Researcher: An arginine projects from a helix of our target, an integrase from a Hyphomicrobiales bacterium, and meets both the framework and the loops of a nanobody.

The target sequence is: MTKGEAEKAIRQLCHQWRRAEGYSHTPVTDLNFSAFYDWLARNHGAKLEFKTTSDVRYNVQTWFDREFRRP

The starting nanobody is: QVQLVESGGGLVQSGDSLRLSCTASGRISDFLIVGWYRQAPGKRRELVADISDGGITVYADSVKGRFTISRDNTKDTVYLQMNSLKPEDTAVYYCNALDLETLEEYWGKGTQVTVSS

Backbone model:
């Protein structure tokens, strides 16, 4: 899949993950990226199969941080 | 801006099936995650299942293999097929929508599901 398609899916999955794991009332500063990444790899690993000039995990961390650090 | 209308709740026996429906109306975006929460007496409201606009589904561990969420975008309707119901599934089930563009959350009024042994 393209990087853009993966970004859209992973943005949605950030919120689905938080809701499914019971973190809806957890402050965003306490949300654990490594926990999200491991969950994503286990349950939706196809979303990590995109072309990028940088590290896949780094891109996913960037999207995770943006989704949860909005003003 | 978004209204959610649930239907399909009721009283059933252990092992029975029910199908819940949730129809969305109003200003519906292309970035809406729709799903179901439930709240049993004395417990916190918990996610049961949701489905993204692109069809990505997520389930609570307690319902995997028994419940199926699906979406009909032509009718703006999300379904929850609940099979092999157990007394512990007894709760008020709420339709919920999260708009990923605005981060606004919308709730239905809830529908009671009661599973007797």
């Amino acid at each position: 899949m393209t990087k853009g398609e993966a970004e859209k899916a992973i943005r949605q999955l950030c919120h689905q993950w938080r809701r499914a794991e019971g973190y809806s009332h957890t402050p965003v500063t306490d949300l654990n990226f490594s926990a999200f990444y491991d969950w994503l790899a286990r349950n939706h690993g196809a979303k990590l199969e995109f072309k990028t000039t940088s590290d896949v995990r780094y891109n996913v961390q960037t999207w995770f941080d943006r989704e949860f650090r909005r003003p | 801006q978004v209204q959610l209308v649930e239907s399909g709740g009721g009283l059933v026996q252990s092992g029975d099936s029910l199908r819940l429906s949730c129809t969305a109306s109003g200003r519906i975006s292309d970035f809406l995650i729709v799903g179901w929460y439930r709240q049993a007496p004395g417990k916190r409201r918990e996610l049961v299942a949701d489905i993204s606009d692109g069809g990505i589904t997520v389930y609570a561990d307690s319902v995997k293999g028994r419940f199926t969420i699906s979406r009909d975008n032509t009718k703006d309707t999300v379904y929850l097929q609940m099979n092999s119901l157990k007394p512990e599934d007894t709760a008020v089930y709420y339709c919920n929508a999260l708009d990923l563009e605005t981060l606004e959350e919308y709730w239905g009024k809830g529908t009671q599901v009661t599973v007797s042994s």

Modeller: That is the target's Arg19, numbering each chain sequentially rather than by an antibody scheme. All structures and binding outcomes here are computed, not measured.

Researcher: The binder's Phe31 has no steady contact, while Ile33 rests on target Gln16 and Asn96 hydrogen-bonds to target Arg19. Would leucine in place of Phe31, arginine in place of Ile33 and tyrosine in place of Asn96 be a step backward?

Modeller: Yes, predicted binding worsens sharply, and no reliable pose emerges. Extra bulk and positive charge near target Arg19 may be responsible.

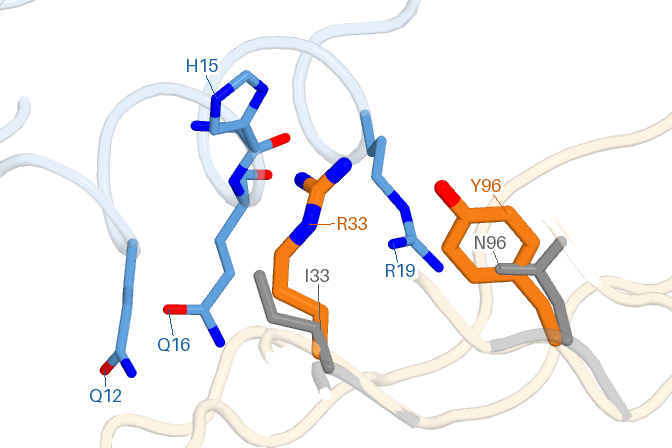
Arginine in place of Ile33 and tyrosine in place of Asn96, overlaid on the earlier pose, with old side chains gray, new ones orange and target Gln16 and Arg19 blue. Dashes in these pictures mark polar contacts in a single prediction; some don't hold up in repeat predictions, and the text doesn't count them.

Researcher: Val58 in CDR2 lies against target Gln16 and Trp39. How does lysine in its place fare against the incumbent, our best design so far?

Modeller: It is predicted to fare far worse, with no dependable pose. A long, charged chain probably suits this spot beside tryptophan poorly.

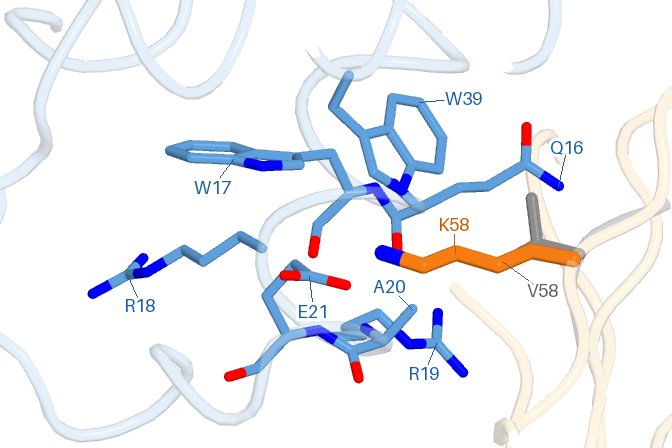
Lysine in place of Val58, overlaid on the earlier pose near target Gln16 and Trp39.

Researcher: Asp50 hydrogen-bonds to target Gln16 and salt-bridges Arg19. Ser52 hydrogen-bonds to target Gln12, and Leu100 touches target Gln12 and His15, with a backbone hydrogen bond to Arg70. Should we expect improvement from serine in place of Asp50, methionine in place of Ser52 and tyrosine in place of Leu100?

Modeller: No, expect a decline. Met52 spreads over target Gln12, Leu13 and Gln16, and salt bridges appear elsewhere. But Ser50 loses target Arg19 and Tyr100 loses target His15, which may outweigh those gains.

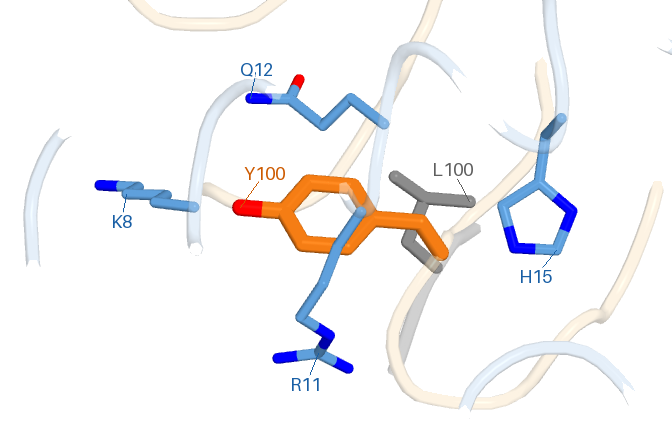
Tyrosine in place of Leu100, near target Gln12 and His15.

Researcher: Ile56 nestles against target Ala9, Leu13 and Lys47, with a backbone hydrogen bond to Gln16. Would phenylalanine in place of Ile56, leucine in place of Asp50 and proline in place of Leu100 set us back?

Modeller: Yes, modelled binding is much worse, with no trustworthy pose. Lost charge pairing, crowding or a constrained loop could each contribute.

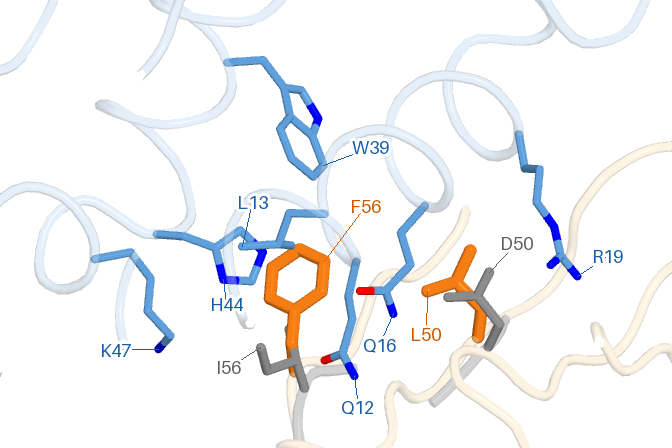
Phenylalanine in place of Ile56 and leucine in place of Asp50, overlaid on the earlier pose near target Leu13 and Arg19.

Researcher: Leu103 in CDR3 grazes target His15 and Arg70. How does glutamate in its place compare?

Modeller: It fares about equally in the prediction. Glu103 finds no steady partner, and Leu100 loses its bond to target Arg70, suggesting that bond matters little.

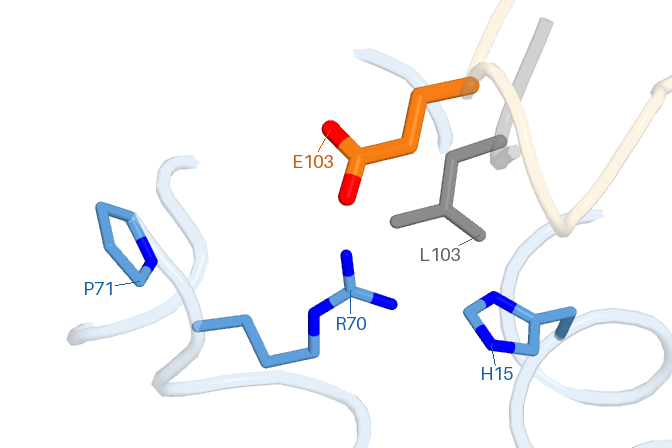
Glutamate in place of Leu103, near target His15 and Arg70.

Researcher: Should tryptophan in place of the unengaged Phe31, alanine in place of the salt-bridging Asp50 and proline in place of Leu103 improve the binder?

Modeller: No, a decline is expected. Trp31 reaches target Lys8, Arg11 and Gln12, but Ala50 only brushes target Gln16. Losing the aspartate may be the cost, even though binder Glu105 picks up target Arg19.

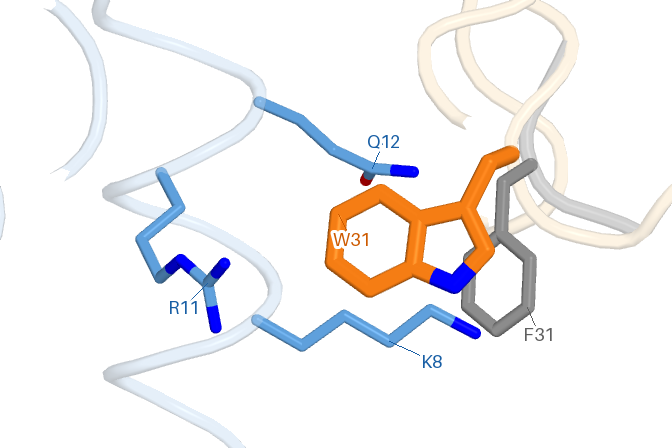
Tryptophan in place of Phe31, near target Lys8, Arg11 and Gln12.

Researcher: Gly54 in CDR2 hardly reaches target Gln12. Would isoleucine in its place be a step backward?

Modeller: No, a predicted step forward, and this variant becomes the incumbent. Ile54 covers target Lys8, Ala9 and Gln12, probably burying helix surface that glycine leaves open. Target Arg19 also trades a hydrogen bond with binder Tyr37 for a salt bridge with Glu105, and the bond to target Arg70 goes.

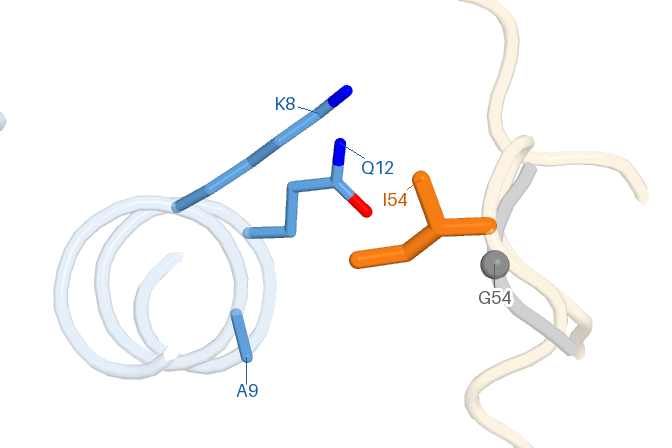
Isoleucine in place of Gly54, near target Lys8, Ala9 and Gln12.

Researcher: Ser52 still hydrogen-bonds to target Gln12. How does glycine in its place fare against the new incumbent?

Modeller: About equally, by prediction. Gly52 makes only glancing contact, while binder Ile33 now meets target Gln12, perhaps compensating.

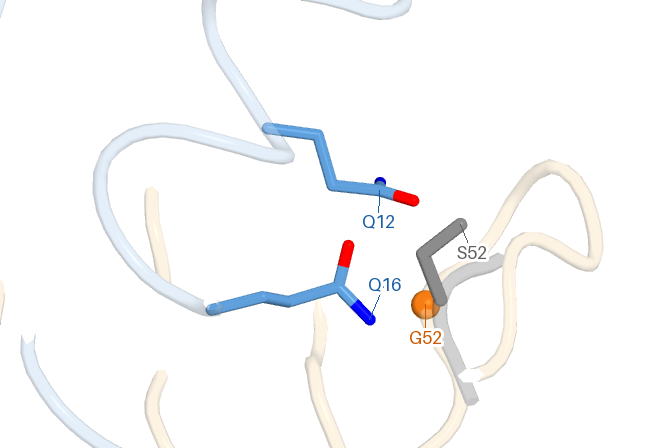
Glycine in place of Ser52, near target Gln12 and Gln16.

Researcher: If we introduce only phenylalanine in place of Ile56, against target Ala9, Leu13 and Lys47, should we expect improvement?

Modeller: No, expect a steep decline. The ring keeps the same partners, though Glu105 loses its bridge to target Arg19. The contacts hardly explain so large a drop; shape may matter.

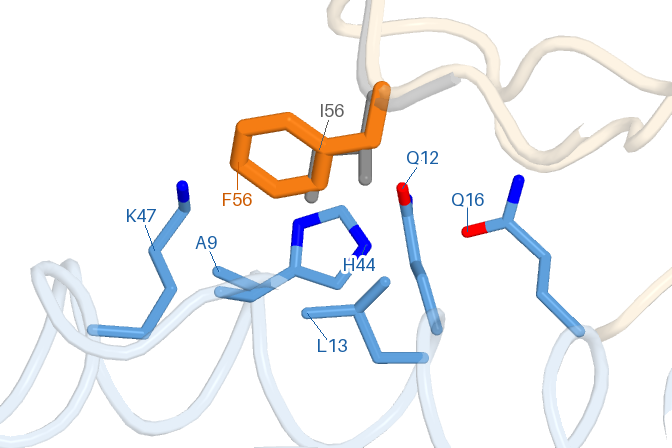
Phenylalanine in place of Ile56, near target Ala9, Leu13 and Lys47.

Researcher: Thr57 skims target Gln16 and His44, and Leu98 leans on target His15 and Arg19. Would proline in place of Ile56, alanine in place of Thr57 and methionine in place of Leu98 be a setback?

Modeller: Yes, computed binding worsens. Pro56 gains target His44 but loses Ala9, as does binder Ile54, and Met98 keeps only target His15. Looser packing along the helix is plausible.

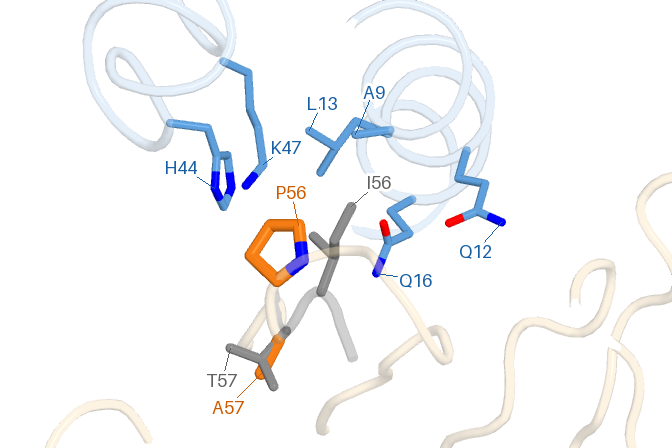
Proline in place of Ile56 and alanine in place of Thr57, near target Leu13 and His44.

Researcher: Asp53 hydrogen-bonds to target Gln12, while Asp50 and Asn96 hold target Arg19. How does a variant fare with threonine in place of Asp50, asparagine in place of Asp53 and arginine in place of Asn96?

Modeller: Far worse in the prediction, without a credible pose. Removing two negative charges and adding a positive one probably disfavors the approach to target Arg19.

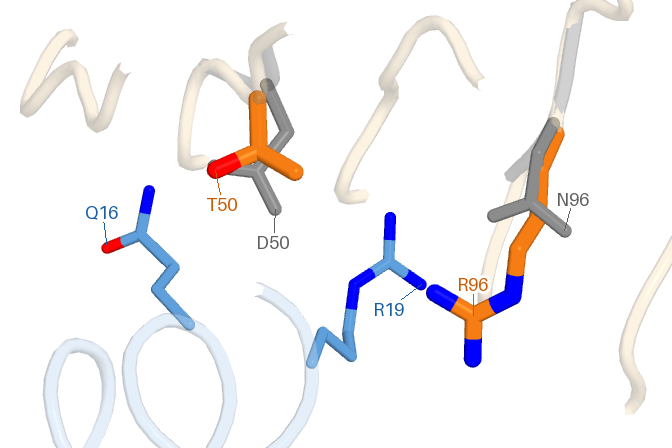
Threonine in place of Asp50 and arginine in place of Asn96, overlaid on the earlier pose near target Gln16 and Arg19.

Researcher: Should valine in place of Ile56, on the patch around target Leu13, improve things?

Modeller: No, expect a decline. Val56 retains target Leu13 and the backbone bond but loses target Ala9 and Lys47. One carbon smaller, it seems unable to span the patch.

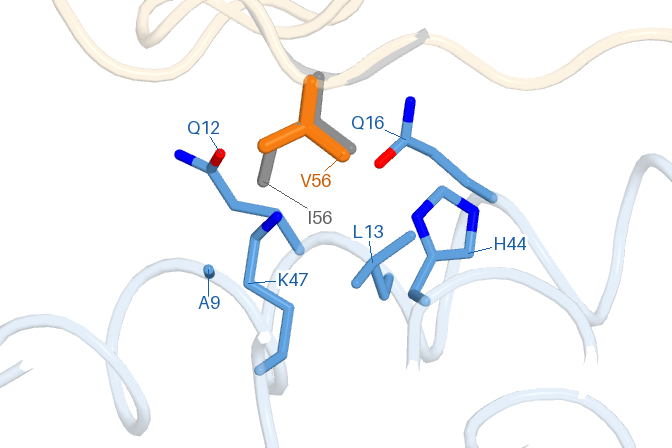
Valine in place of Ile56, near target Ala9, Leu13 and Lys47.

Researcher: Would tryptophan in place of Ile56, on that same patch, be a step backward?

Modeller: Yes, predicted binding worsens greatly. Trp56 touches target Ala9 and Lys47 but loses Leu13, and new backbone bonds to target Arg70 do not rescue it. Apparently fit counts for more than hydrophobic bulk.

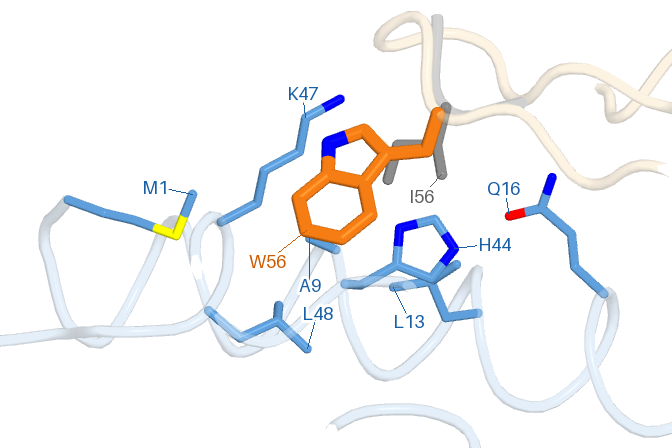
Tryptophan in place of Ile56, near target Ala9, Leu13 and Lys47.

Researcher: Leu100 in CDR3 sits against target Gln12 and His15. How does phenylalanine in its place fare?

Modeller: About equally, as modelled. The ring keeps both partners, and a salt bridge gained at target Arg11 may offset one lost at Arg19.

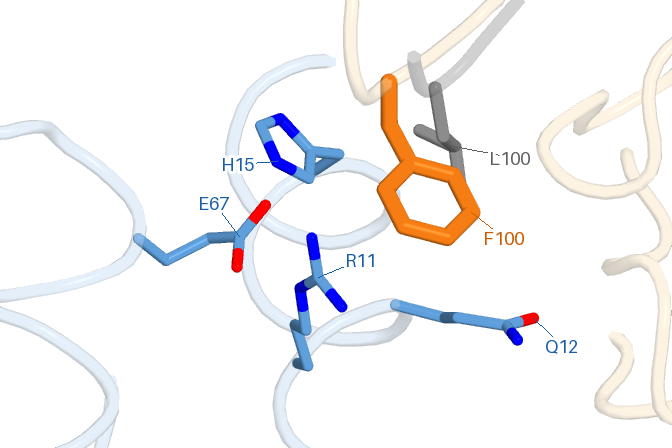
Phenylalanine in place of Leu100, near target Gln12 and His15.

Researcher: Ile33 contacts target Gln16, Thr57 grazes it, and Asn96 bonds to target Arg19. Should we expect gains from tyrosine in place of Ile33, leucine in place of Thr57 and glutamine in place of Asn96?

Modeller: No, expect a large decline. The pose is too uncertain for contacts to explain it, though the larger side chains may crowd the helix.

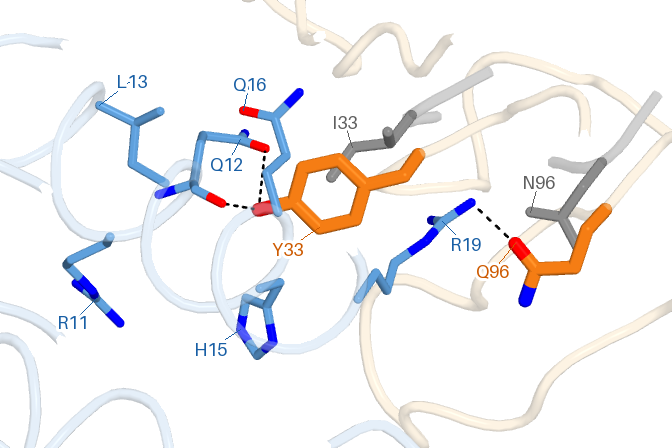
Tyrosine in place of Ile33 and glutamine in place of Asn96, near target Gln16 and Arg19.

Researcher: Would phenylalanine in place of Val58, which touches target Gln16 and Trp39, set the binder back?

Modeller: Yes, computed binding is far worse. Phe58 leaves both partners for target Ala20. Like lysine, it is probably too large for this space.

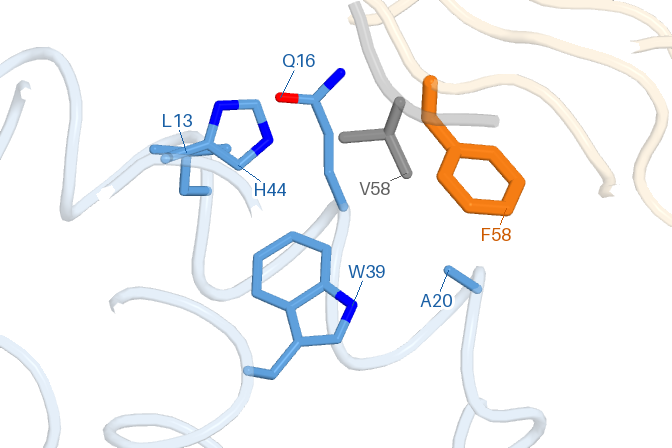
Phenylalanine in place of Val58, near target Gln16, Ala20 and Trp39.

Researcher: How does glutamine in place of Leu100, beside target Gln12 and His15, compare with the incumbent?

Modeller: It is predicted to fare better and is carried forward. Gln100 has no lasting contact itself, but binder Leu32 gains target Gln12, and Ile33 gains target His15 and Arg19, while Leu98 leaves that arginine. The mutation may let CDR1 settle closer.

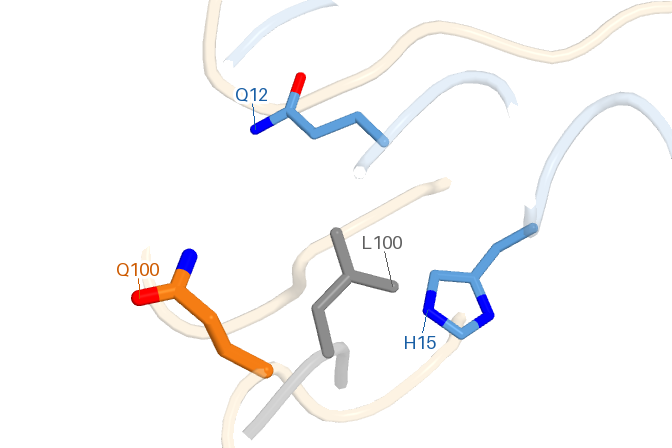
Glutamine in place of Leu100, near target Gln12 and His15.

Researcher: On this background, should glycine in place of Ser52, which still bonds to target Gln12, bring improvement?

Modeller: No, expect no meaningful change. Gly52 just skims target Gln12 and Gln16, so the serine's hydrogen bond again looks dispensable.

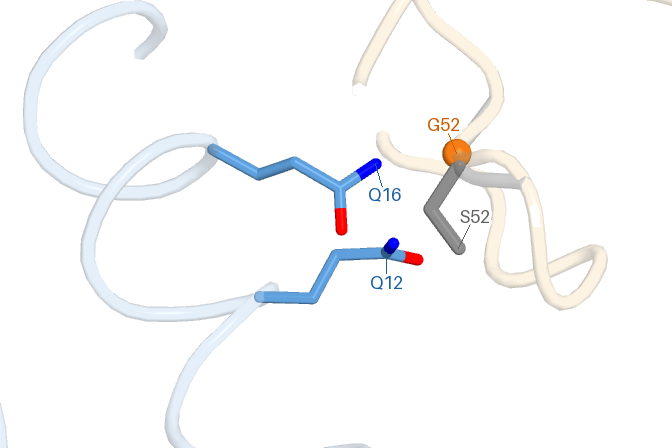
Glycine in place of Ser52, beside target Gln12 and Gln16.

Researcher: Gly55 has no steady partner, and Leu103 brushes target His15. Would aspartate in place of Gly55, histidine in place of Leu103 and glycine in place of Ser52 be a step backward?

Modeller: No, a predicted step forward, and all three are kept. His103 and Leu98 settle against target His15, while Asp55 stays unengaged. Target Gln12 gains backbone hydrogen bonds with binder Asp53 and Ile54, giving up its earlier Asp53 bond and Leu32 contact. CDR2 may have shifted, but no single mutation can take the credit.

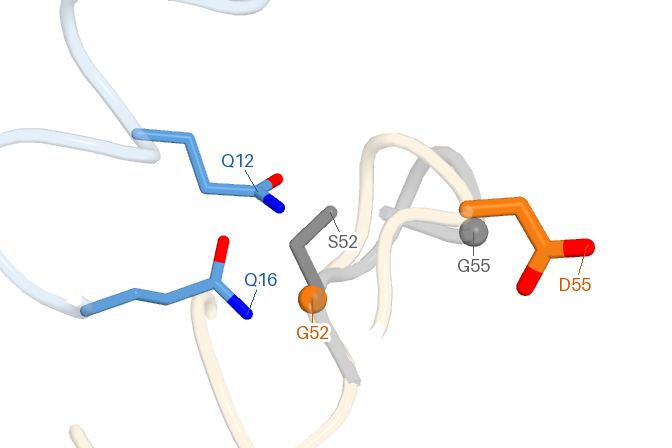
Glycine in place of Ser52 and aspartate in place of Gly55, near target Gln12 and Gln16.

Researcher: Which design is best overall?

Modeller: The one carrying Gly52, Ile54, Asp55, Gln100 and His103. It is predicted to bind far better than the start, with a confidently modelled interface.

Its sequence is: QVQLVESGGGLVQSGDSLRLSCTASGRISDFLIVGWYRQAPGKRRELVADIGDIDITVYADSVKGRFTISRDNTKDTVYLQMNSLKPEDTAVYYCNALDQETHEEYWGKGTQVTVSS

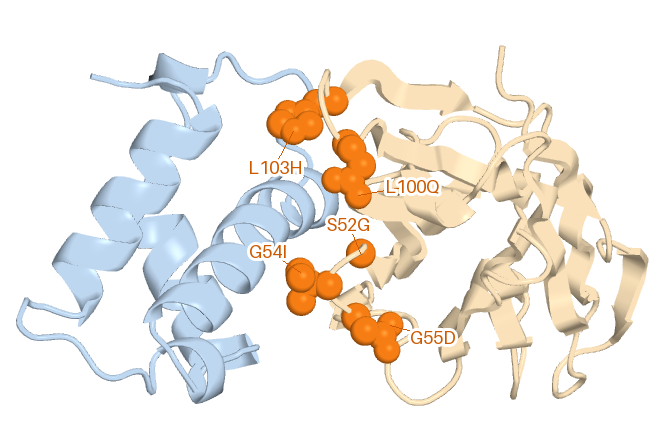
The final complex, with the target pale blue, the binder pale orange and side chains that differ from the start as orange spheres.

Researcher: What does this target want from a binder?

Modeller: The predictions favor acidic and polar partners for target Arg19: binder Asp50, Asn96 and Glu105, with Ile33, Tyr37 and Leu47 packed alongside. Every variant replacing Ile33, Asp50 or Asn96 declines, though always with other mutations present.

They also favor closely fitted aliphatic side chains in CDR2: Ile54 over target Lys8, Ala9 and Gln12, Ile56 across target Ala9, Leu13 and Lys47, and Val58 against target Gln16 and Trp39. Binder position 52 tolerates glycine, position 100 does better with glutamine than leucine, and Leu32, Leu98 and His103 flank target His15.

They argue against rings or a shorter side chain at binder position 56, lysine or phenylalanine at 58 and, less certainly, added bulk or positive charge near target Arg19.